# Edits to a minibinder against a putative MarR family regulator

The target was a putative MarR family transcriptional regulator from Ilumatobacter.

Target sequence: MTGSDSGAPGADDFEARAAARVSDLGDDIDVTTFAAMFDLFRASARLISDLENTVHRPAGLSTAGFRVLFTVWVFESLEPRQIAHLSGVSRAAVSGVVATLERDGFVTRTRRTDDRRLISVEPTDAGRAVLASAYQQQNLRERELFSTLSADELAQFTATLRKLLAT

Starting binder sequence: MKKSTKEKTKEEIRKFFKDLLKDSLEFLKEHEKDEKYYKADVKFAHDFFGYMEDQLLKIVEEN

The two are predicted to dock like this:
């Protein structure tokens, strides 16, 4: 086995190092809450990065491309500024992302019948198909990523997160 | 002056998180050899320590 950590993460653990430094702020630092926030942010970043690299990019989609296509698919027809607002992709970037998706055959731009100055972006059948396929692959990868948890652990994890989100 | 003290405290907070981020990025470069995890953890460090810094600066500004 070729792990970069000799198989026993401990004193050189990134979280432990950060917690020690944060404790030097010298106040009533709640290390347990710090650890919870640290781990939540880090796990989220790693999971999102994994899905981007294993699912979205192999499907021919950039991160922004996937977000825009998904947003347009959910709402069926959107103008570019609505896309920026709903997808979180900057207004400066949306025009280029939509152009790329249209070039790849995943969306079309159509003039609005009620105002021809306005353009609606809508998914194509190819766009729906690539997104549906990407979600199937995403579900498979998500099951792999969570496979280190037992069914009971996963259920408890989900319940705990729901409690946090309800506050 | 209370405003002058606030600005000194804010400067100290910015320096602390700048140093923490620098130390963390150096640690990650040395110890996280998986390129995928390295990149994810680098983004995490910027986001999480930036969030913490912003929260502390807000508290100082509001007393």

All structures and binding outcomes described here were computational predictions, not measurements.

## Helix 2 and the loop between the helices

In round 1, the binder edit F44->W in helix 2 was expected to reduce affinity relative to the starting design. F44 lay against target F14, F38, F41 and R42, and tryptophan kept those partners. Elsewhere, binder E32 gained a salt bridge to target R42, and binder Y37 a hydrogen bond to target D50. The contacts did not explain the decline, though the larger ring may have fitted this aromatic site less comfortably.

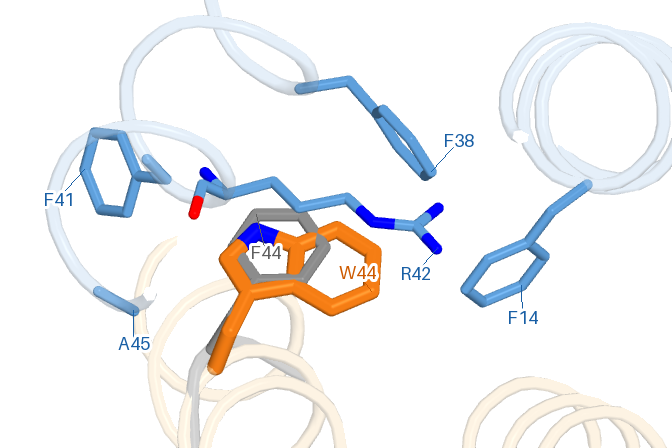
Binder edit F44->W, with the old side chain in gray, the new one in orange and target F14, F38, F41, R42 and A45 in blue. Each close-up shows one of several predicted models, with close polar atoms joined by dashes; the description keeps to bonds found in a majority of the models.

Round 2 tested D41->K, also in helix 2, and a large reduction in affinity was expected. Binder D41 had formed salt bridges with target R42 and R46, whereas the variant could not be placed reliably on the target. Lysine probably turned attraction to the two arginines into repulsion.

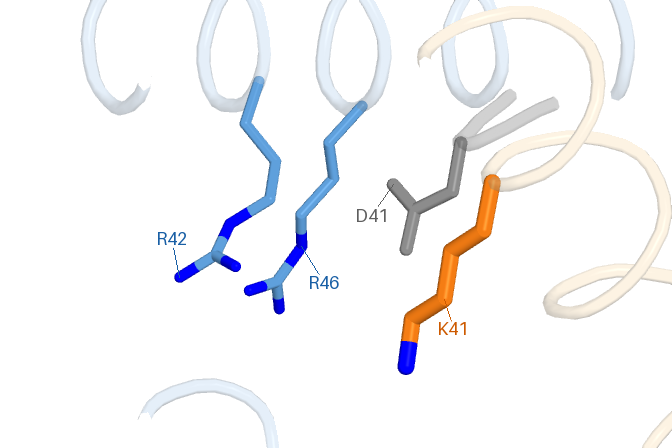
Binder edit D41->K with target R42 and R46.

The loop edits K33->G/K36->P of round 3 were expected to leave affinity about the same, and were not kept. Binder position 33 made no lasting contact in either form, while proline removed the salt bridge from binder K36 to target D50 and a positive charge near target R141. Binder Y37 gained a hydrogen bond and packing with D50, and binder E35 replaced E32 as a partner of target R46. These gains and losses may have cancelled.

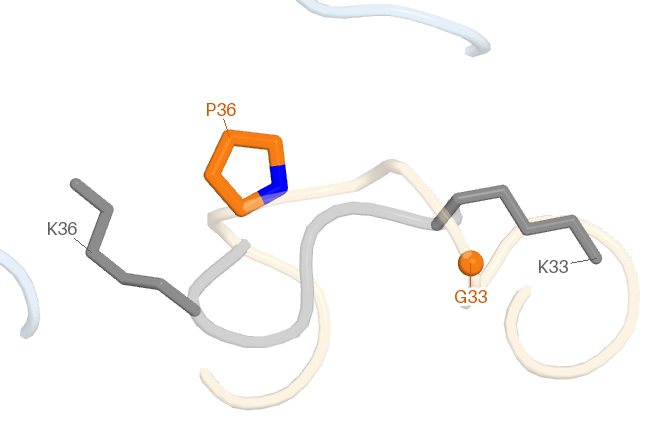
Binder edits K33->G/K36->P, with the old binder superimposed on the new pose.

Round 4 combined Y37->Q/A45->Q, which was expected to reduce affinity sharply. Binder Y37, in the loop, had rested against target R46, and binder A45, in helix 2, had only grazed target F14. The variant had no dependable binding mode. Glutamine may have been too large or polar for the space beside F14, but neither edit was tested alone.

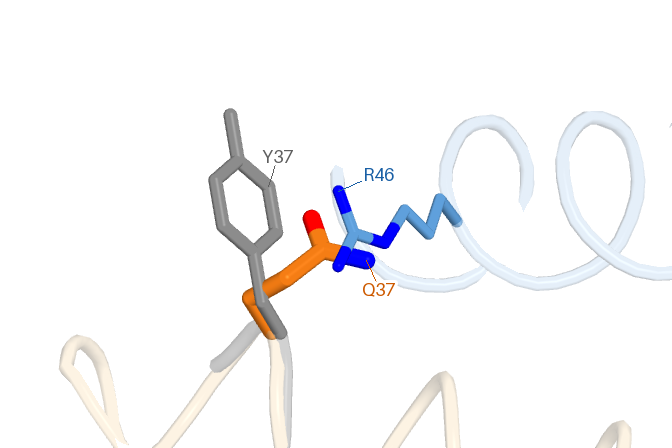
Binder edit Y37->Q beside target R46, with the variant superimposed on the earlier design's pose.

Little change in affinity was expected from Y37->F/E62->K in round 5, so the starting design remained the best design so far. Phenylalanine preserved the contact with target R46, suggesting that the tyrosine hydroxyl was dispensable. Binder position 62, at the end of helix 2, had no consistent partner before or after, and binder K36 lost its salt bridge to target D50.

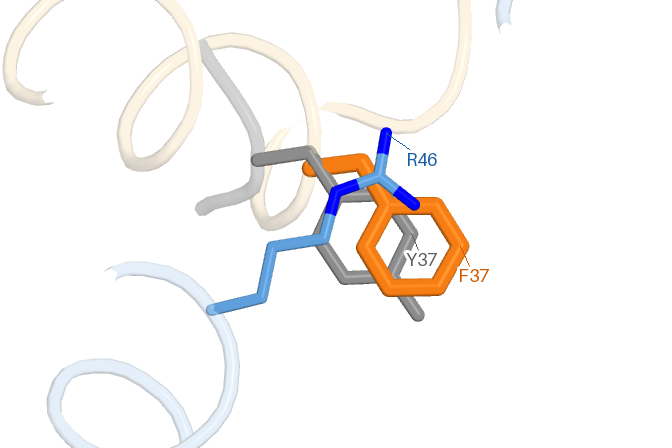
Binder edit Y37->F beside target R46.

Round 6 introduced Y37->N/H46->K, which was expected to enhance affinity, and both edits were carried forward. Asparagine lay against target R46 as tyrosine had, while binder position 46, in helix 2, made no persistent contact as histidine or lysine. The contacts therefore did not account for the gain, and neither edit could be credited alone.

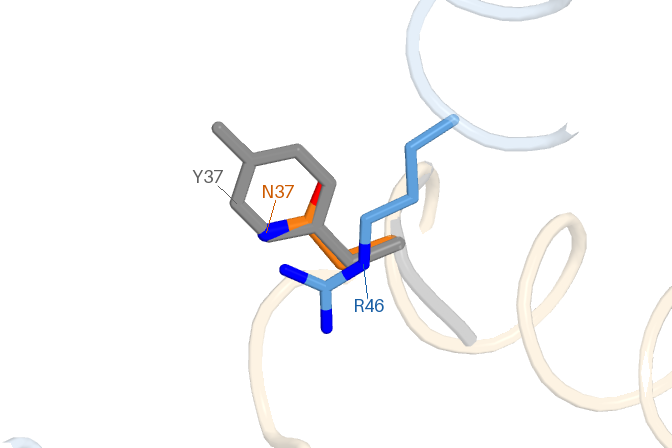
Binder edit Y37->N beside target R46.

## The aromatic faces of the two helices

In round 7, F44->W was applied to the new best design so far and was expected to reduce affinity greatly. Phenylalanine had still occupied the site formed by target F14, F38, F41 and R42, but with tryptophan the binder's placement became uncertain. The two unfavorable results with this edit suggested that the site had little tolerance for a larger ring.

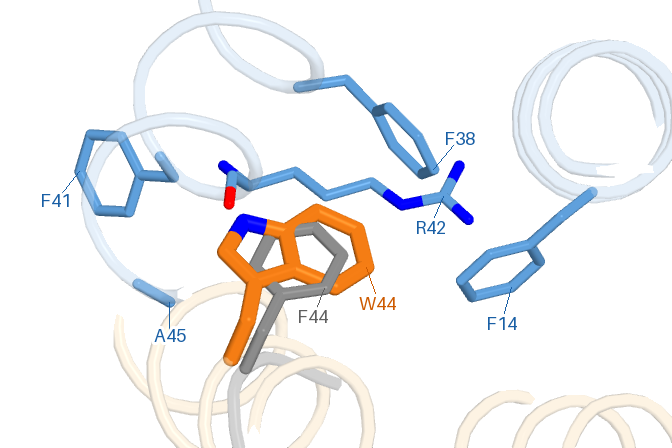
Binder edit F44->W among target F14, F38, F41, R42 and A45.

For F16->E/F48->E in round 8, the expected affinity fell steeply. Binder F16, in helix 1, had leaned on target R21 and L25, and binder F48, in helix 2, on target F34, M37, F38 and F41. No reliable complex emerged for the variant. Burying carboxylates against largely nonpolar surfaces was probably costly, although the share of each edit was unresolved.

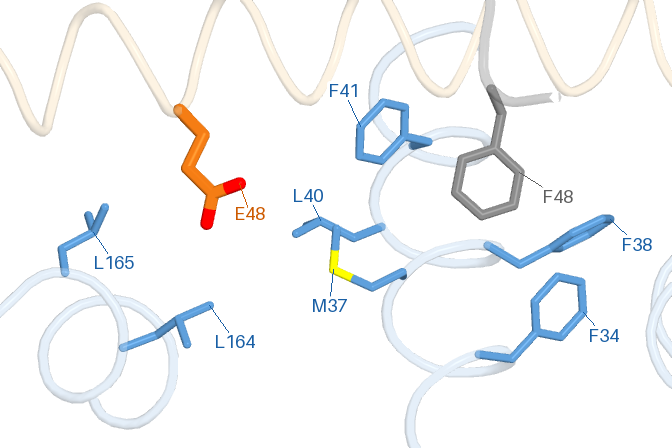
Binder edit F48->E, superimposed on the earlier design's pose, with target residues including F34, M37, F38 and F41.

Round 9 made the helix 1 edit F27->G, which was expected to reduce affinity. The ring had covered target D13, F14 and R17, whereas glycine held no stable contact. Salt bridges from binder D23 to target R17 and from binder E32 to target R46 also disappeared. Lost packing was the likely cause, perhaps compounded by the tendency of glycine to destabilize helices.

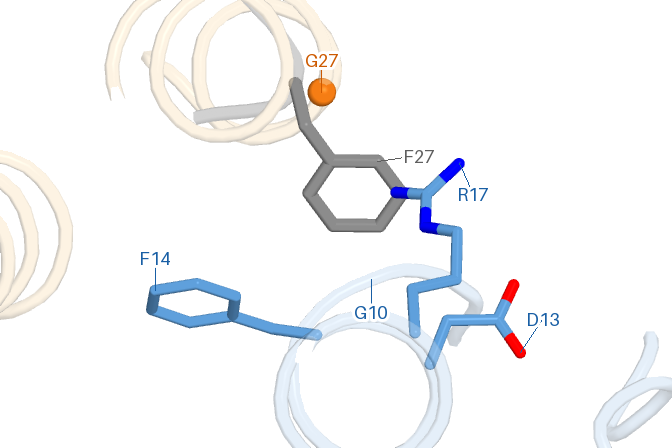
Binder edit F27->G with target G10, D13, F14 and R17.

The pair D23->N/F48->V, tested in round 10, was expected to reduce affinity severely. Binder D23, in helix 1, had formed salt bridges with target R17 and R21, and binder F48 had filled the patch of target F34, M37, F38 and F41. The variant's position on the target was poorly defined. Asparagine lacks the charge and valine the reach of the original residues, so either loss could have mattered.

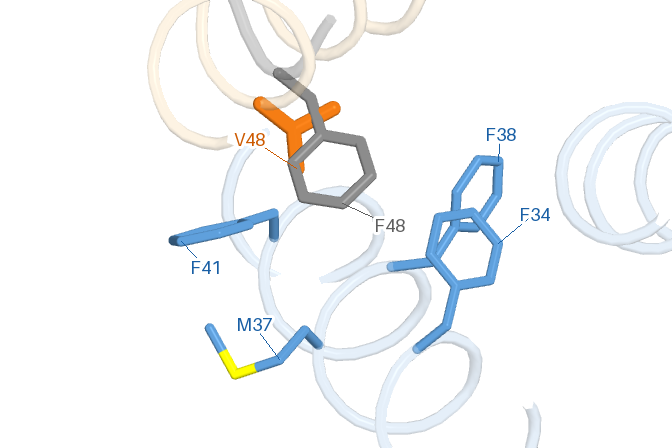
Binder edit F48->V with target F34, M37, F38 and F41.

Round 11 examined F44->G, for which a large reduction in affinity was expected. Packing against target F14, F38, F41 and R42 gave way to glancing contact with target F41 and A45. Binder D47 newly met target F41, evidently without compensating. Together with the tryptophan results, this suggested that phenylalanine was close to the right size for the site.

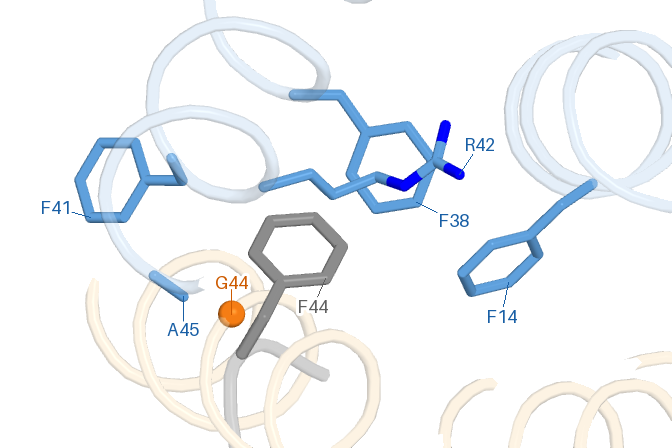
Binder edit F44->G among target F14, F38, F41, R42 and A45.

## The margins of the interface

In round 12, K8->Y in the binder's N-terminal loop was expected to enhance affinity, and it was retained. Lysine had found no regular partner, whereas tyrosine lay against target L25 and formed a hydrogen bond to its backbone. Binder K2 also gained contact with target S23 and D24, including a hydrogen bond to the S23 backbone. By offering both a nonpolar ring and a hydroxyl, tyrosine plausibly anchored the loop and extended the interface.

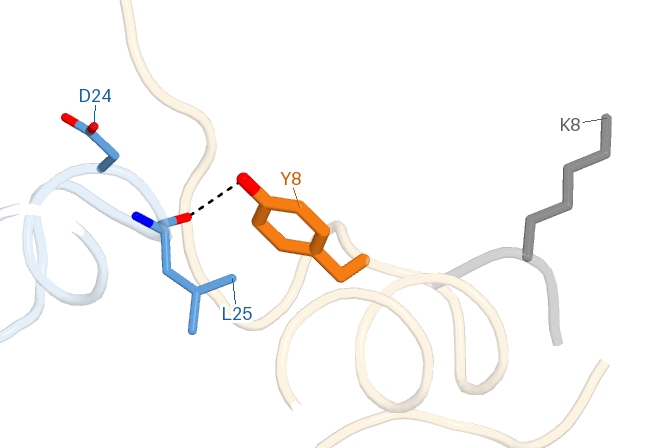
Binder edit K8->Y near target D24 and L25, with the old binder superimposed on the new pose.

Round 13 tested E32->M at the end of helix 1. It was expected to enhance affinity and became part of the best design so far. A salt bridge to target R46 was replaced by only marginal contact with target R42 and R46. Binder K2 also lost its interactions with target S23 and a salt bridge to target D24, and binder K36 came near the like charge of target R141. These changes did not explain the gain, but they showed that a modelled salt bridge could be dispensable.

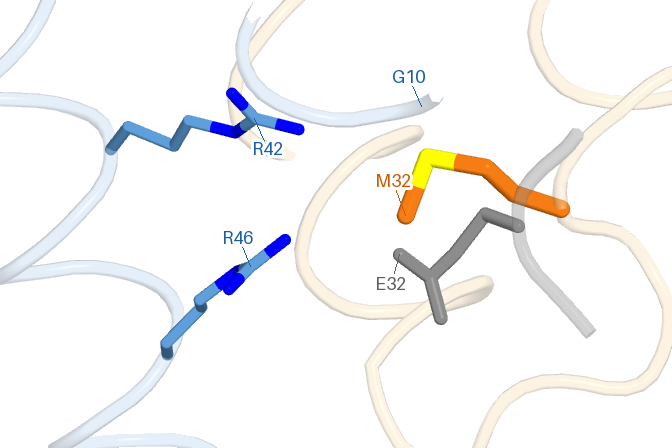
Binder edit E32->M with target G10, R42 and R46.

With K39->D in round 14, affinity was expected to stay essentially level, and the edit was not adopted. Neither residue at this helix 2 position engaged the target consistently, which probably explained why a charge reversal was tolerated here but not at nearby binder D41.

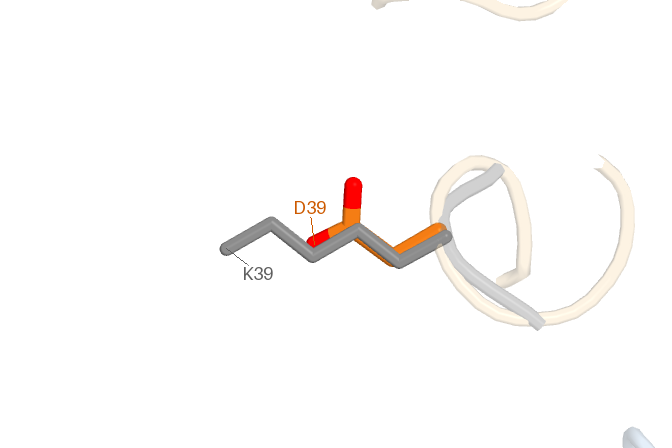
Binder edit K39->D in close-up.

Round 15 placed S4->N in the N-terminal loop, with no appreciable effect on expected affinity, so serine stayed. Both residues formed a hydrogen bond to target D28, suggesting that either small polar side chain could serve that carboxylate.

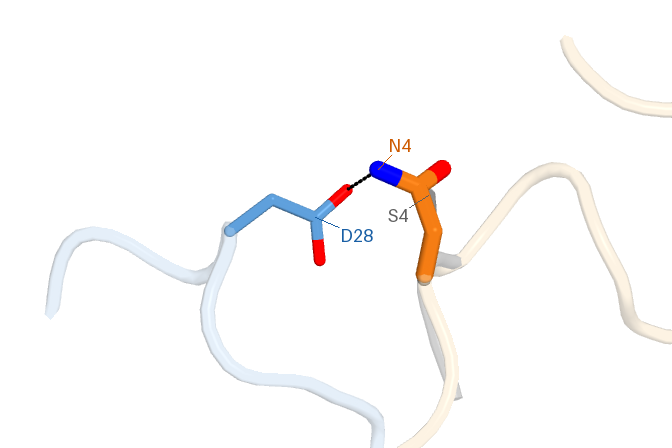
Binder edit S4->N beside target D28.

The edit in round 16, N37->F, was expected to make little difference to affinity and was set aside. Phenylalanine rested against target R46 just as asparagine had. Taken with round 5, this suggested that binder position 37 accepted several side chains. It also raised the possibility that H46->K had contributed in round 6, although that edit was never isolated.

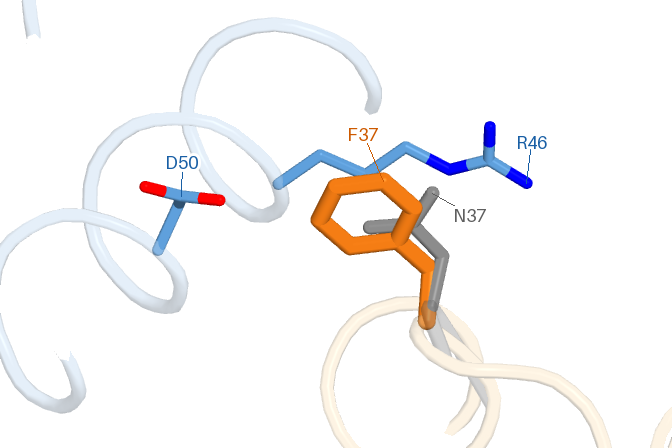
Binder edit N37->F with target R46 and D50.

## Helix 1 and the loop preceding it

Round 17 paired F16->N/D23->I in helix 1, and affinity was expected to drop markedly. Binder position 16 kept its contact with target L25 but lost that with target R21. Isoleucine at binder position 23 merely brushed R21, in place of salt bridges to target R17 and R21, and binder F49 lost its packing against target A18. Both edits withdrew contacts from R21, a plausible cause that could not be assigned to either alone.

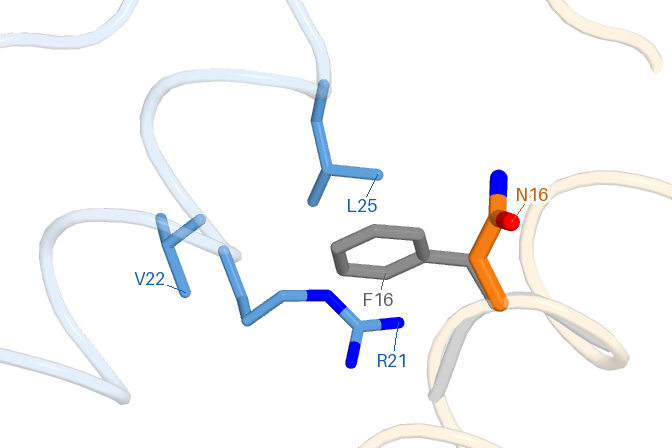
Binder edit F16->N with target R21, V22 and L25.

In round 18, S4->H was expected to leave affinity roughly unchanged and was not carried forward. Histidine kept the hydrogen bond to target D28 and added packing against it, while binder K2 regained a hydrogen bond to the backbone of target S23. Extra contacts in this loop thus did not necessarily raise predicted affinity.

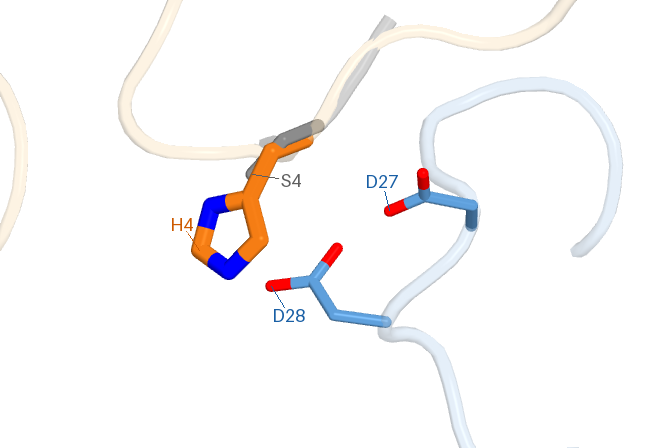
Binder edit S4->H with target D27 and D28.

## The complete interface

The best design overall came from round 13 and carried K8->Y/E32->M/Y37->N/H46->K. Together these edits were expected to enhance affinity greatly over the starting design, and the interface was predicted with confidence.

Final binder sequence: MKKSTKEYTKEEIRKFFKDLLKDSLEFLKEHMKDEKNYKADVKFAKDFFGYMEDQLLKIVEEN

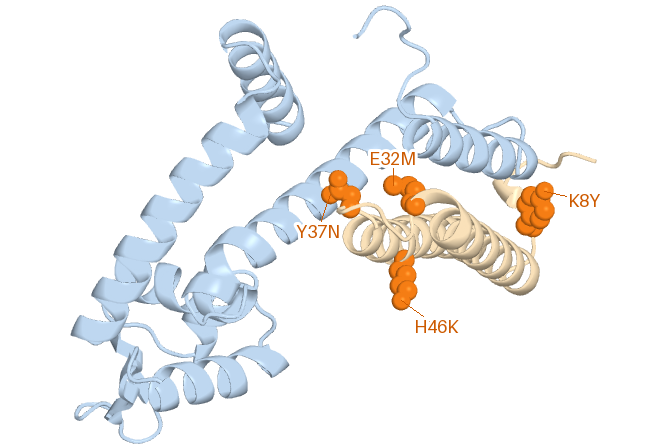
The whole final complex, with the target in pale blue, the binder in pale orange and side chains that differ from the start as orange spheres.

The predictions favored a binder that covered the target's nonpolar surface with aromatic side chains and met its arginines with well-placed acids. Single edits gave the clearest support to phenylalanine at binder position 44, against target F14, F38 and F41; phenylalanine at position 27, against target F14 and R17; and aspartate at position 41, facing target R42 and R46. Tyrosine at binder position 8 extended the interface at target L25. Binder F16 near target R21 and L25, binder F48 near target F34 and M37, and binder D23 near target R17 and R21 also appeared worth preserving, although they were edited only in pairs.

At the binder's margins, the predictions preferred methionine to glutamate at position 32, and accepted several hydrogen-bonding residues at position 4, asparagine or phenylalanine at 37, and either charge at 39. They disfavored a positive charge at 41, tryptophan at 44, glycine at 27 or 44, the glutamine pair at 37 and 45, and combinations that replaced binder F16 or F48 with smaller or charged side chains.